# Shaping a minibinder against a YqcC-like domain

The starting design was a helical minibinder of 76 residues that rested its third and fourth helices, and the loop between them, against its target, a YqcC-like domain-containing protein from Gammaproteobacteria.

Target sequence: MEKVEYQIADLLLAIETEMRRLALWGEQPPEPERLESLVPFCHDTLEFHQWLQWVFLPQMKRLLENGQTLPTECDIYPLAEYSFNQQPTDAAQLLTLILNFDRLISRNN

Starting binder: MDYDEEADDFMENHPDVIEEIREEYRERNGGEDISDEDLRRALAKVYRKVGGFFPPEEHFMQAAMILALHYLDQMR

Structure prediction before any mutation:
Amino acid sequence: MEKVEYQIADLLLAIETEMRRLALWGEQPPEPERLESLVPFCHDTLEFHQWLQWVFLPQMKRLLENGQTLPTECDIYPLAEYSFNQQPTDAAQLLTLILNFDRLISRNN
Amino acid sequence: MDYDEEADDFMENHPDVIEEIREEYRERNGGEDISDEDLRRALAKVYRKVGGFFPPEEHFMQAAMILALHYLDQMR
């Protein structure tokens, strides 16, 4: 495993750990209809933390486990910032981890 | 890696999402409409920055709306 892949794996684990600490880690996946909505967030769409848990993190873990080529650009921080700025949740640490992930992917590949 | 064709296809195939983006842009900018060229550039950037993390049809629409508006703000 290359050095950057080790750092990415650590960040993914830290993101999951922080999501669990914030009680943002669900036990059951969202309904499939929520995954196919064309209307943004406020009706029947997937919340950002659900997307993070059920789509983003598994996909990144799969790339690392299979030794596949990682993306060379990533900018999910604006999604996270938008989502959490509308809520009282103190997500500052989670947002920092996500920003570090974006930067690591974008600078090292 | 330009994504101009993908952005054009998105604009053609998802007119309801495009109209939501335009309505929100107008609300933020005093009624001014975004040009098709700037919208295409913003969408191409969405594809470049996050397209590898999404199955195209599942969650991309949610991300596209938020990120396109975010990038359009940066172009001002």

All structures and binding effects here were computed, and none was measured.

On the binder's third helix, Arg48 and Lys49 formed salt bridges with target Glu73, while Phe53 nestled among target Phe56, Met60, Pro71 and Cys74. In the loop, binder Phe54 met target Trp51. Along the fourth helix, binder His59 and Gln62 lay against target Leu46, and binder Ala63, Ile66 and Leu67 gathered around target Leu79.

Each variant was built from the best design so far, the baseline, and compared with it.

## E57P

The predicted verdict on E57P was a roughly equivalent binder, so the baseline stayed. Neither glutamate nor proline, at the start of the binder's fourth helix, kept a lasting contact with the target. The pose shifted, and binder Phe54 took over from Phe53 against target Phe56, perhaps an even trade.

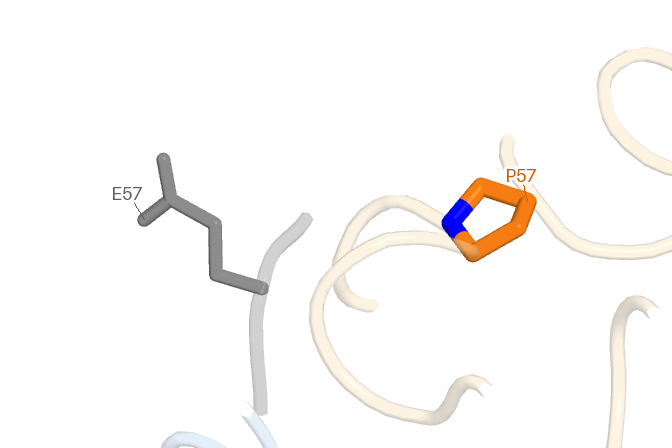
E57P, with the old binder laid onto the new pose, the old side chain gray and the new one orange; target residues, blue in other close-ups, are too distant to draw. Dashes in these pictures mark polar contacts in a single prediction; only those that persist from model to model count as bonds in the text.

## H70L

As a variant of the baseline, H70L was predicted to be a far weaker binder. His70, on the binder's fourth helix, had rested on target Pro78. With leucine there, the binder could not be placed reliably, so the new contacts were unknown. Histidine's flat ring may suit proline better than a branched side chain does.

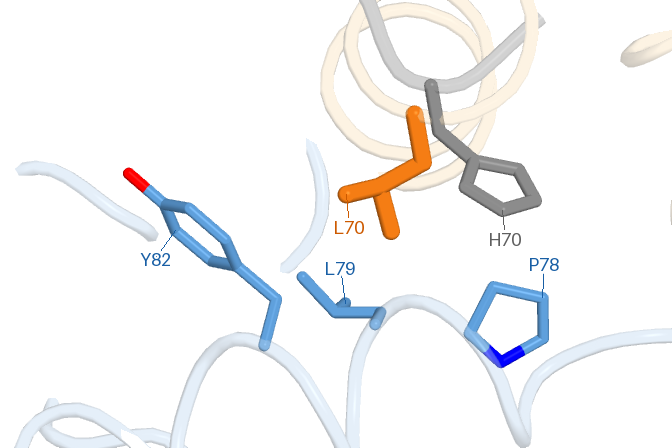
H70L beside target Pro78, Leu79 and Tyr82.

## K49L

For K49L against the baseline, the prediction came back far worse. Binder Lys49 had touched target Glu73 and Asp75, pairing its charge with the former. The leucine variant gave no trustworthy pose. A purely hydrophobic side chain was probably a poor partner for this acidic patch.

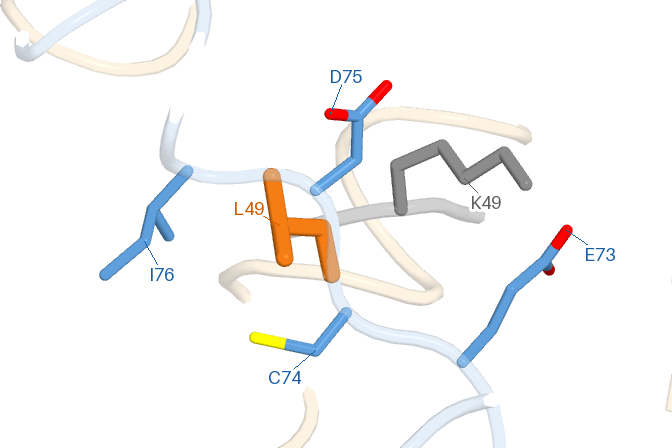
K49L with target Glu73, Cys74, Asp75 and Ile76.

## H14F, E19A and E58G

The variant combining H14F, E19A and E58G was weighed against the baseline, and its predicted binding was judged far better. It became the new baseline. Binder positions 14, in a loop, and 19, in the second helix, had no persistent target contact before or after. On the fourth helix, Glu58 had only grazed target Leu35 and Glu36, whereas Gly58 made a hydrogen bond, backbone to backbone, with target Ser37.

Binder Phe54 also gained target Leu79, and binder His59 bonded to the backbone of target Arg34. Removing an acidic side chain near target Glu36 may have let the chains settle closer, but no swap was tested alone, so the credit belonged to the group.

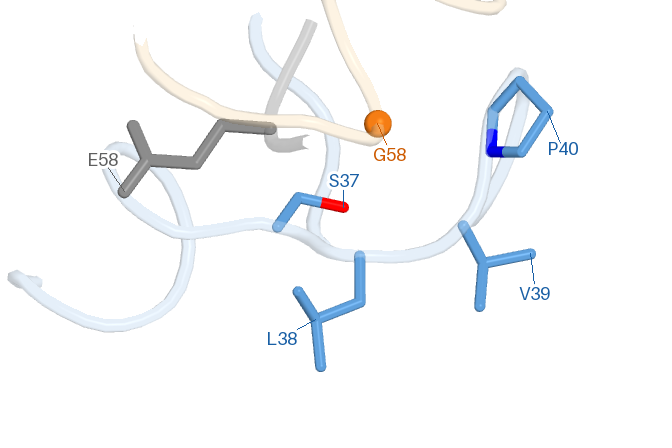
E58G near target Ser37, Leu38, Val39 and Pro40, with the old binder laid onto the new pose.

## L67M

Relative to the new baseline, L67M made the modelled interaction weaker. On the binder's fourth helix, methionine touched target Pro78 and Leu79 just as leucine had. Elsewhere, binder Lys49 gained a backbone hydrogen bond with target Asp75 but lost its packing against Glu73, and binder Gln62 stopped leaning on target Phe41. The more flexible methionine may have seated the helix less snugly.

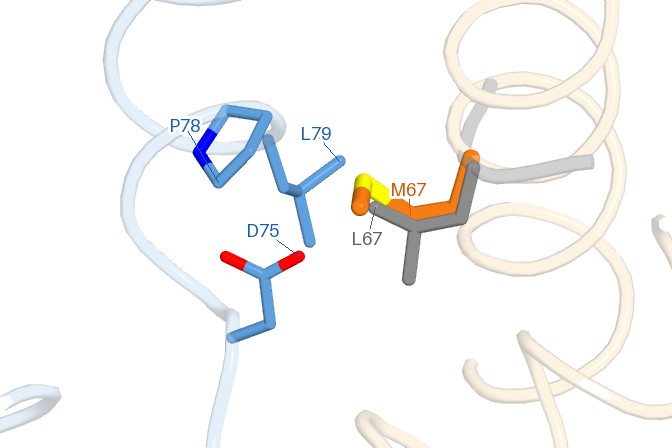
L67M with target Asp75, Pro78 and Leu79.

## Q62R

For Q62R, the computed verdict was an impaired binder. Gln62, on the binder's fourth helix, had lain against target Pro40 and Phe41 and hydrogen-bonded to the latter's backbone. Arginine reached target Asp44 instead. Binder His59 lost its hold on target Arg34 and Leu35, and binder Met65 lost target Phe41. Approaching an acid apparently did not repay those losses.

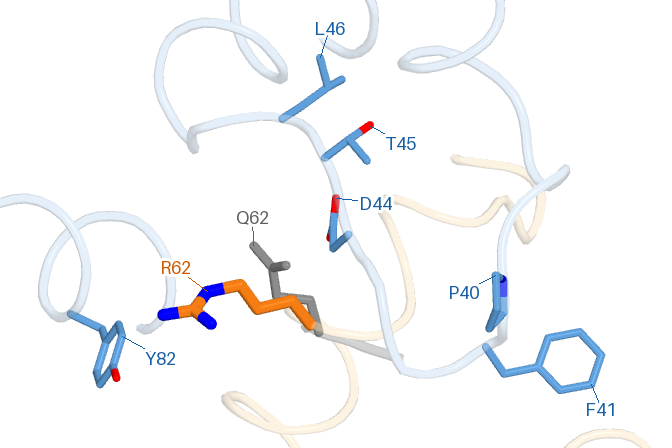
Q62R among target Pro40, Phe41, Asp44, Thr45 and Leu46.

## H59L

As a variant of the baseline, H59L was expected to bind more weakly. Binder His59 had combined a hydrogen bond to the backbone of target Arg34 with packing against Leu35, Thr45, Leu46 and Trp51. Leucine kept only target Leu46 and Trp51. Its side chain cannot form hydrogen bonds, and this site seemed to reward a ring that could both bond and pack.

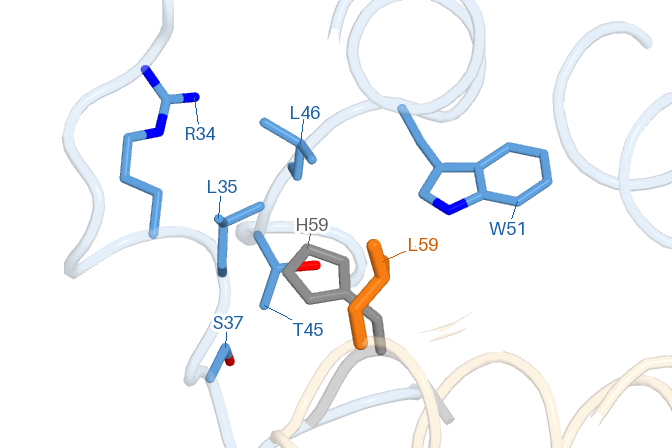
H59L with target Arg34, Leu35, Thr45, Leu46 and Trp51.

## R48P

Set against the baseline, R48P came out far worse in the prediction. Proline still touched target Glu73, but the arginine's salt bridge was gone, and binder Lys49 lost its packing there too. Proline also lacks the backbone hydrogen that a helix relies on, so strain in the third helix may have compounded the lost charge.

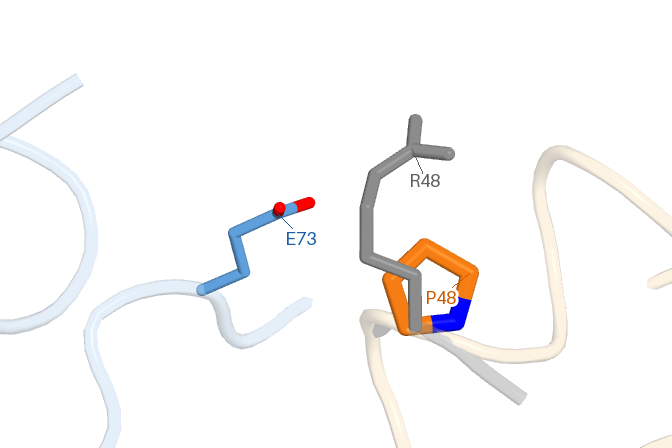
R48P beside target Glu73.

## H59E, Q62F and I66Y

When H59E, Q62F and I66Y were assessed together against the baseline, modelled binding was judged far worse. All three lay on the binder's fourth helix, and the pose moved. Glu59 traded the histidine's contacts for backbone hydrogen bonds with target Leu35 and Trp51 and packing against Val55. Phe62 left target Pro40 and Phe41 for Leu46, Phe48 and Trp51, while Tyr66 kept target Leu79 and Tyr82.

Binder Phe53 and Phe54 found new partners, but Phe54 and Ala63 both lost target Leu79. Fresh contacts did not guarantee a better prediction, and no single swap could be blamed.

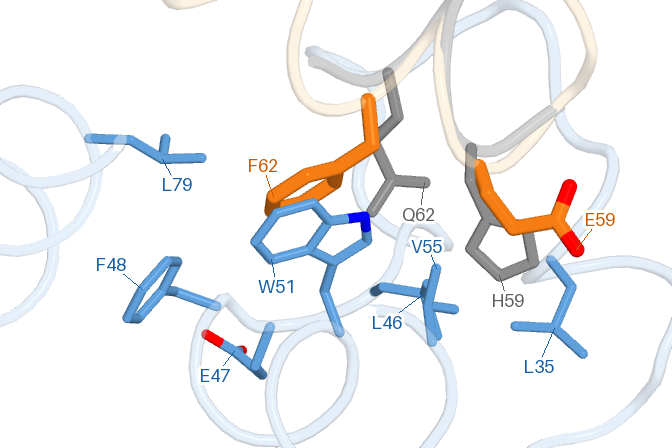
H59E and Q62F near target Leu35, Leu46, Phe48, Trp51 and Val55, with the old binder laid onto the new pose.

## F54L, G58M and Q62M

Relative to the baseline, F54L, G58M and Q62M made the predicted interaction far weaker. They replaced the binder's loop ring against target Trp51 and Leu79, its glycine bonded to target Ser37, and its glutamine bonded to target Phe41. No dependable pose emerged, so the effects of lost aromatic surface, added bulk and lost polarity could not be separated.

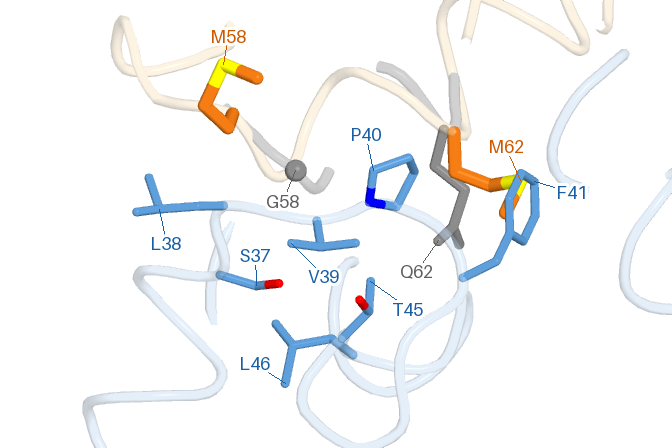
G58M and Q62M near target Ser37, Pro40 and Phe41, with the variant laid onto the earlier design's pose.

## A63N

The predicted verdict on A63N was a severely impaired binder. Asparagine, on the binder's fourth helix, touched target Leu79 as alanine had, but binder Phe54 lost that same leucine and binder Gln62 lost its packing against target Phe41. A larger, polar group probably fitted poorly in this close, hydrophobic spot.

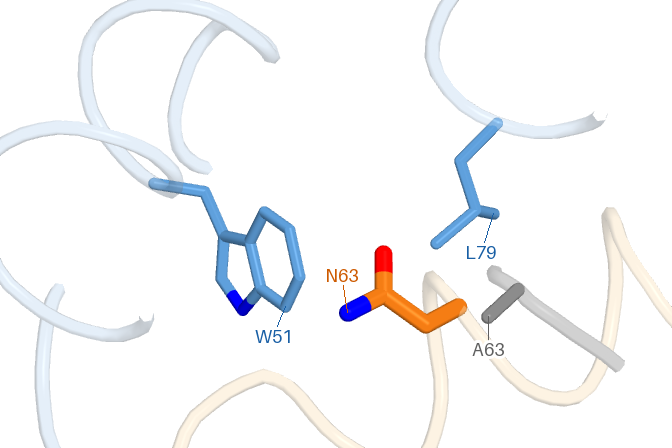
A63N with target Trp51 and Leu79.

## A63Y

As a variant of the baseline, A63Y was computed to be a far weaker binder. Tyrosine kept target Leu79 and added Phe48 and Trp51, yet binder Gln62 again came away from target Phe41. With both a modest amide and a large ring faring badly, the simplest inference was that this position needed to stay small.

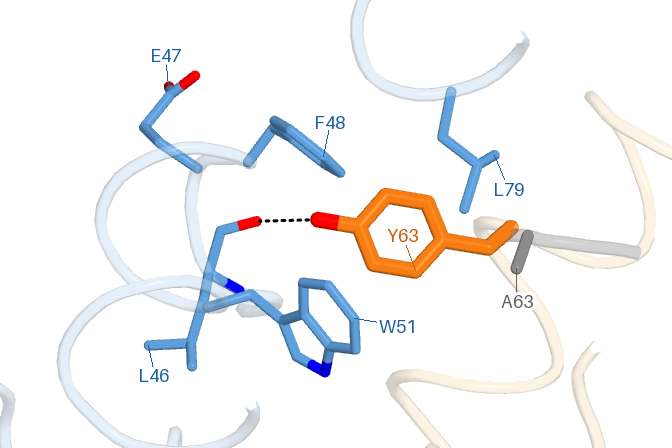
A63Y among target Leu46, Phe48, Trp51 and Leu79.

## P56Q

For P56Q against the baseline, the prediction came back better, and the swap was carried forward. Pro56, in the loop before the binder's fourth helix, had made no stable contact, whereas glutamine lay against target Glu36. Binder Val50 gained target Asp75 and binder Pro55 gained target Val55. A longer polar side chain and a freer backbone may both have helped. Binder Gln62 lost its packing against target Phe41 here too, so that loss alone was unlikely to explain the earlier setbacks.

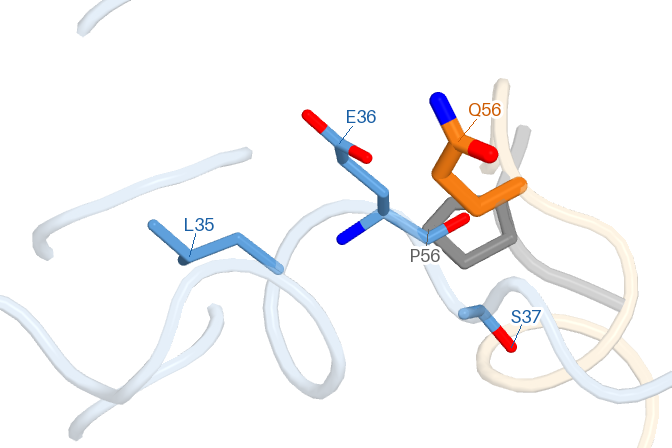
P56Q beside target Leu35, Glu36 and Ser37.

## E20P, F53L and H70E

The variant carrying E20P, F53L and H70E was compared with the updated baseline, and its computed binding was judged far worse. Binder Glu20 had made no regular target contact, Phe53 had filled a hydrophobic pocket including target Trp51, Phe56, Met60 and Phe101, and binder His70 had met target Pro78. The variant's placement was too uncertain to read. A proline in the second helix, an underfilled pocket or the missing histidine could each have contributed.

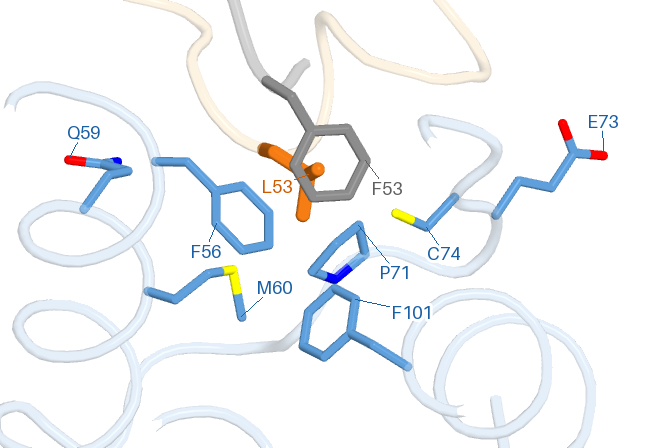
F53L among target Phe56, Met60, Pro71, Cys74 and Phe101.

## F14H, V17T and Q62F

Relative to the baseline, F14H, V17T and Q62F made the expected interaction far weaker. Binder position 14, restored to histidine, still had no lasting contact. Binder Val17 had touched target Phe41, which threonine did not. Binder Gln62, by now hydrogen-bonded to target Thr45, gave way to a phenylalanine that only brushed target His43 and Thr45, and binder Ala63 lost target Leu79. Every replacement of Gln62 had accompanied a decline, although only arginine was tested alone.

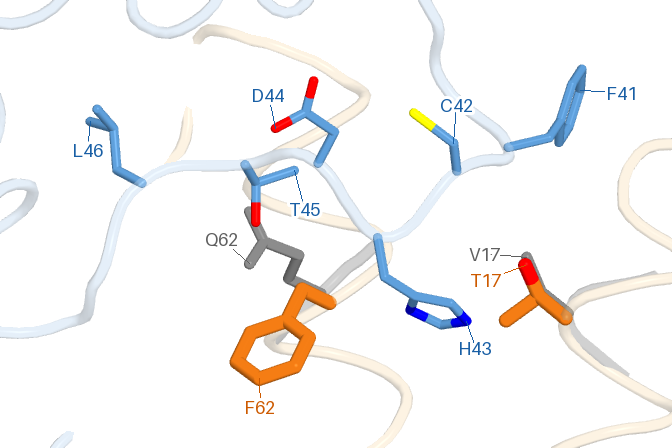
Q62F and V17T with target Phe41, His43 and Thr45.

## G52R

For G52R, the modelled verdict was an improved binder, and it became the baseline. Gly52, near the end of the binder's third helix, had used its backbone to hydrogen-bond with target Gln59. Arginine instead lay against target Pro71, and binder Met61 gained target Cys42. No new salt bridge appeared, so the benefit plausibly came from packing by the long side chain.

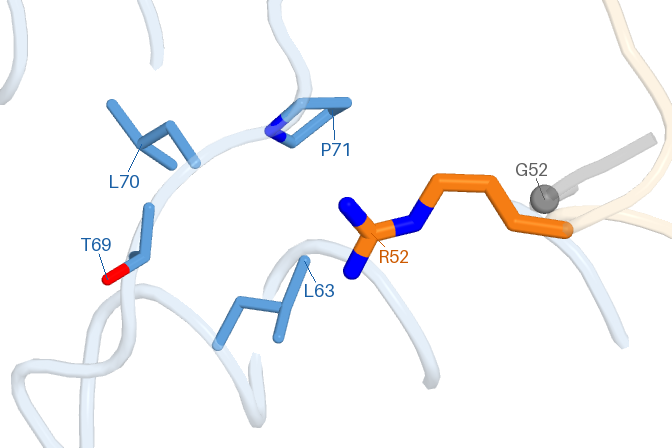
G52R near target Leu63, Thr69, Leu70 and Pro71.

## K49E

As a variant of that baseline, K49E was predicted to bind more weakly. Glutamate still touched target Asp75 and added a backbone hydrogen bond there, while binder Phe53 gained one to target Trp51. However, binder positions 48 and 49 both lost their salt bridges to target Glu73, and binder Met61 lost target Cys42. As with K49L, losing the positive charge probably hurt, though the contacts did not explain why leucine, on an earlier baseline, had cost more.

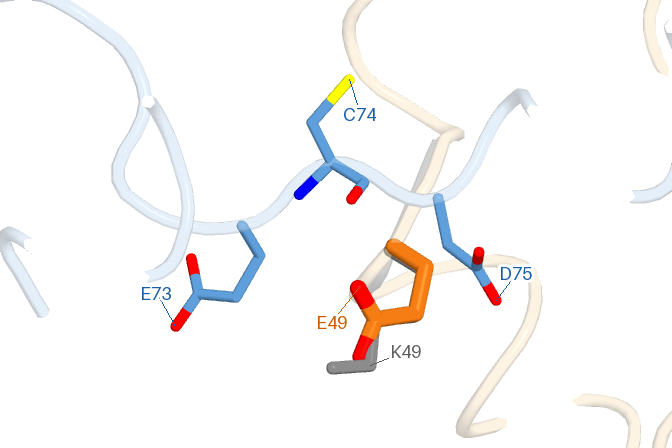
K49E beside target Glu73, Cys74 and Asp75.

## The resulting design and what the target favored

The best design carried H14F, E19A, G52R, P56Q and E58G. It was predicted to bind far better than the start, with a confidently modelled interface.

Final binder: MDYDEEADDFMENFPDVIAEIREEYRERNGGEDISDEDLRRALAKVYRKVGRFFPQEGHFMQAAMILALHYLDQMR

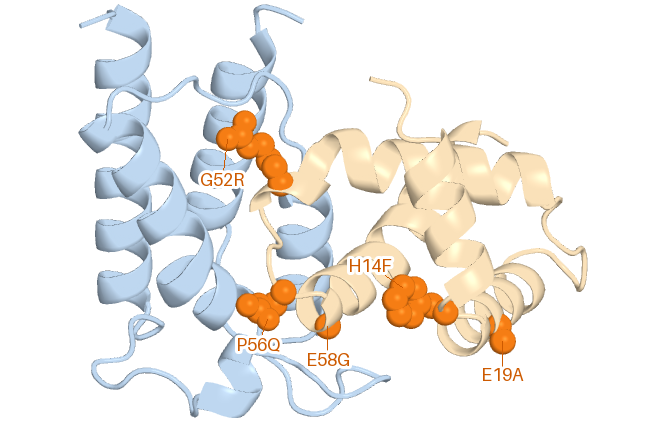
The whole final complex, with the target pale blue, the binder pale orange and the side chains that differ from the start as orange spheres.

The predictions favored a hydrophobic center. Binder Phe53 and Phe54 lay against the surface around target Trp51, although neither was swapped alone. Around target Pro78 and Leu79, the preferred binder residues were a small alanine at 63, leucine at 67 and histidine at 70, with Ile66 alongside.

Around that center, the predictions favored positive side chains at binder positions 48 and 49 facing target Glu73, a histidine at 59 that could both pack and hydrogen-bond, and glutamine at 62. Binder Arg52 and Gln56 extended the packing, and Gly58 belonged to the group of swaps with the largest gain.

They disfavored, on the binder, extra bulk at 63, proline at 48, a hydrophobic or acidic residue at 49, and leucine in place of either interface histidine. Added contacts were not enough in themselves, since several variants gained some while giving up established ones and were predicted to bind worse.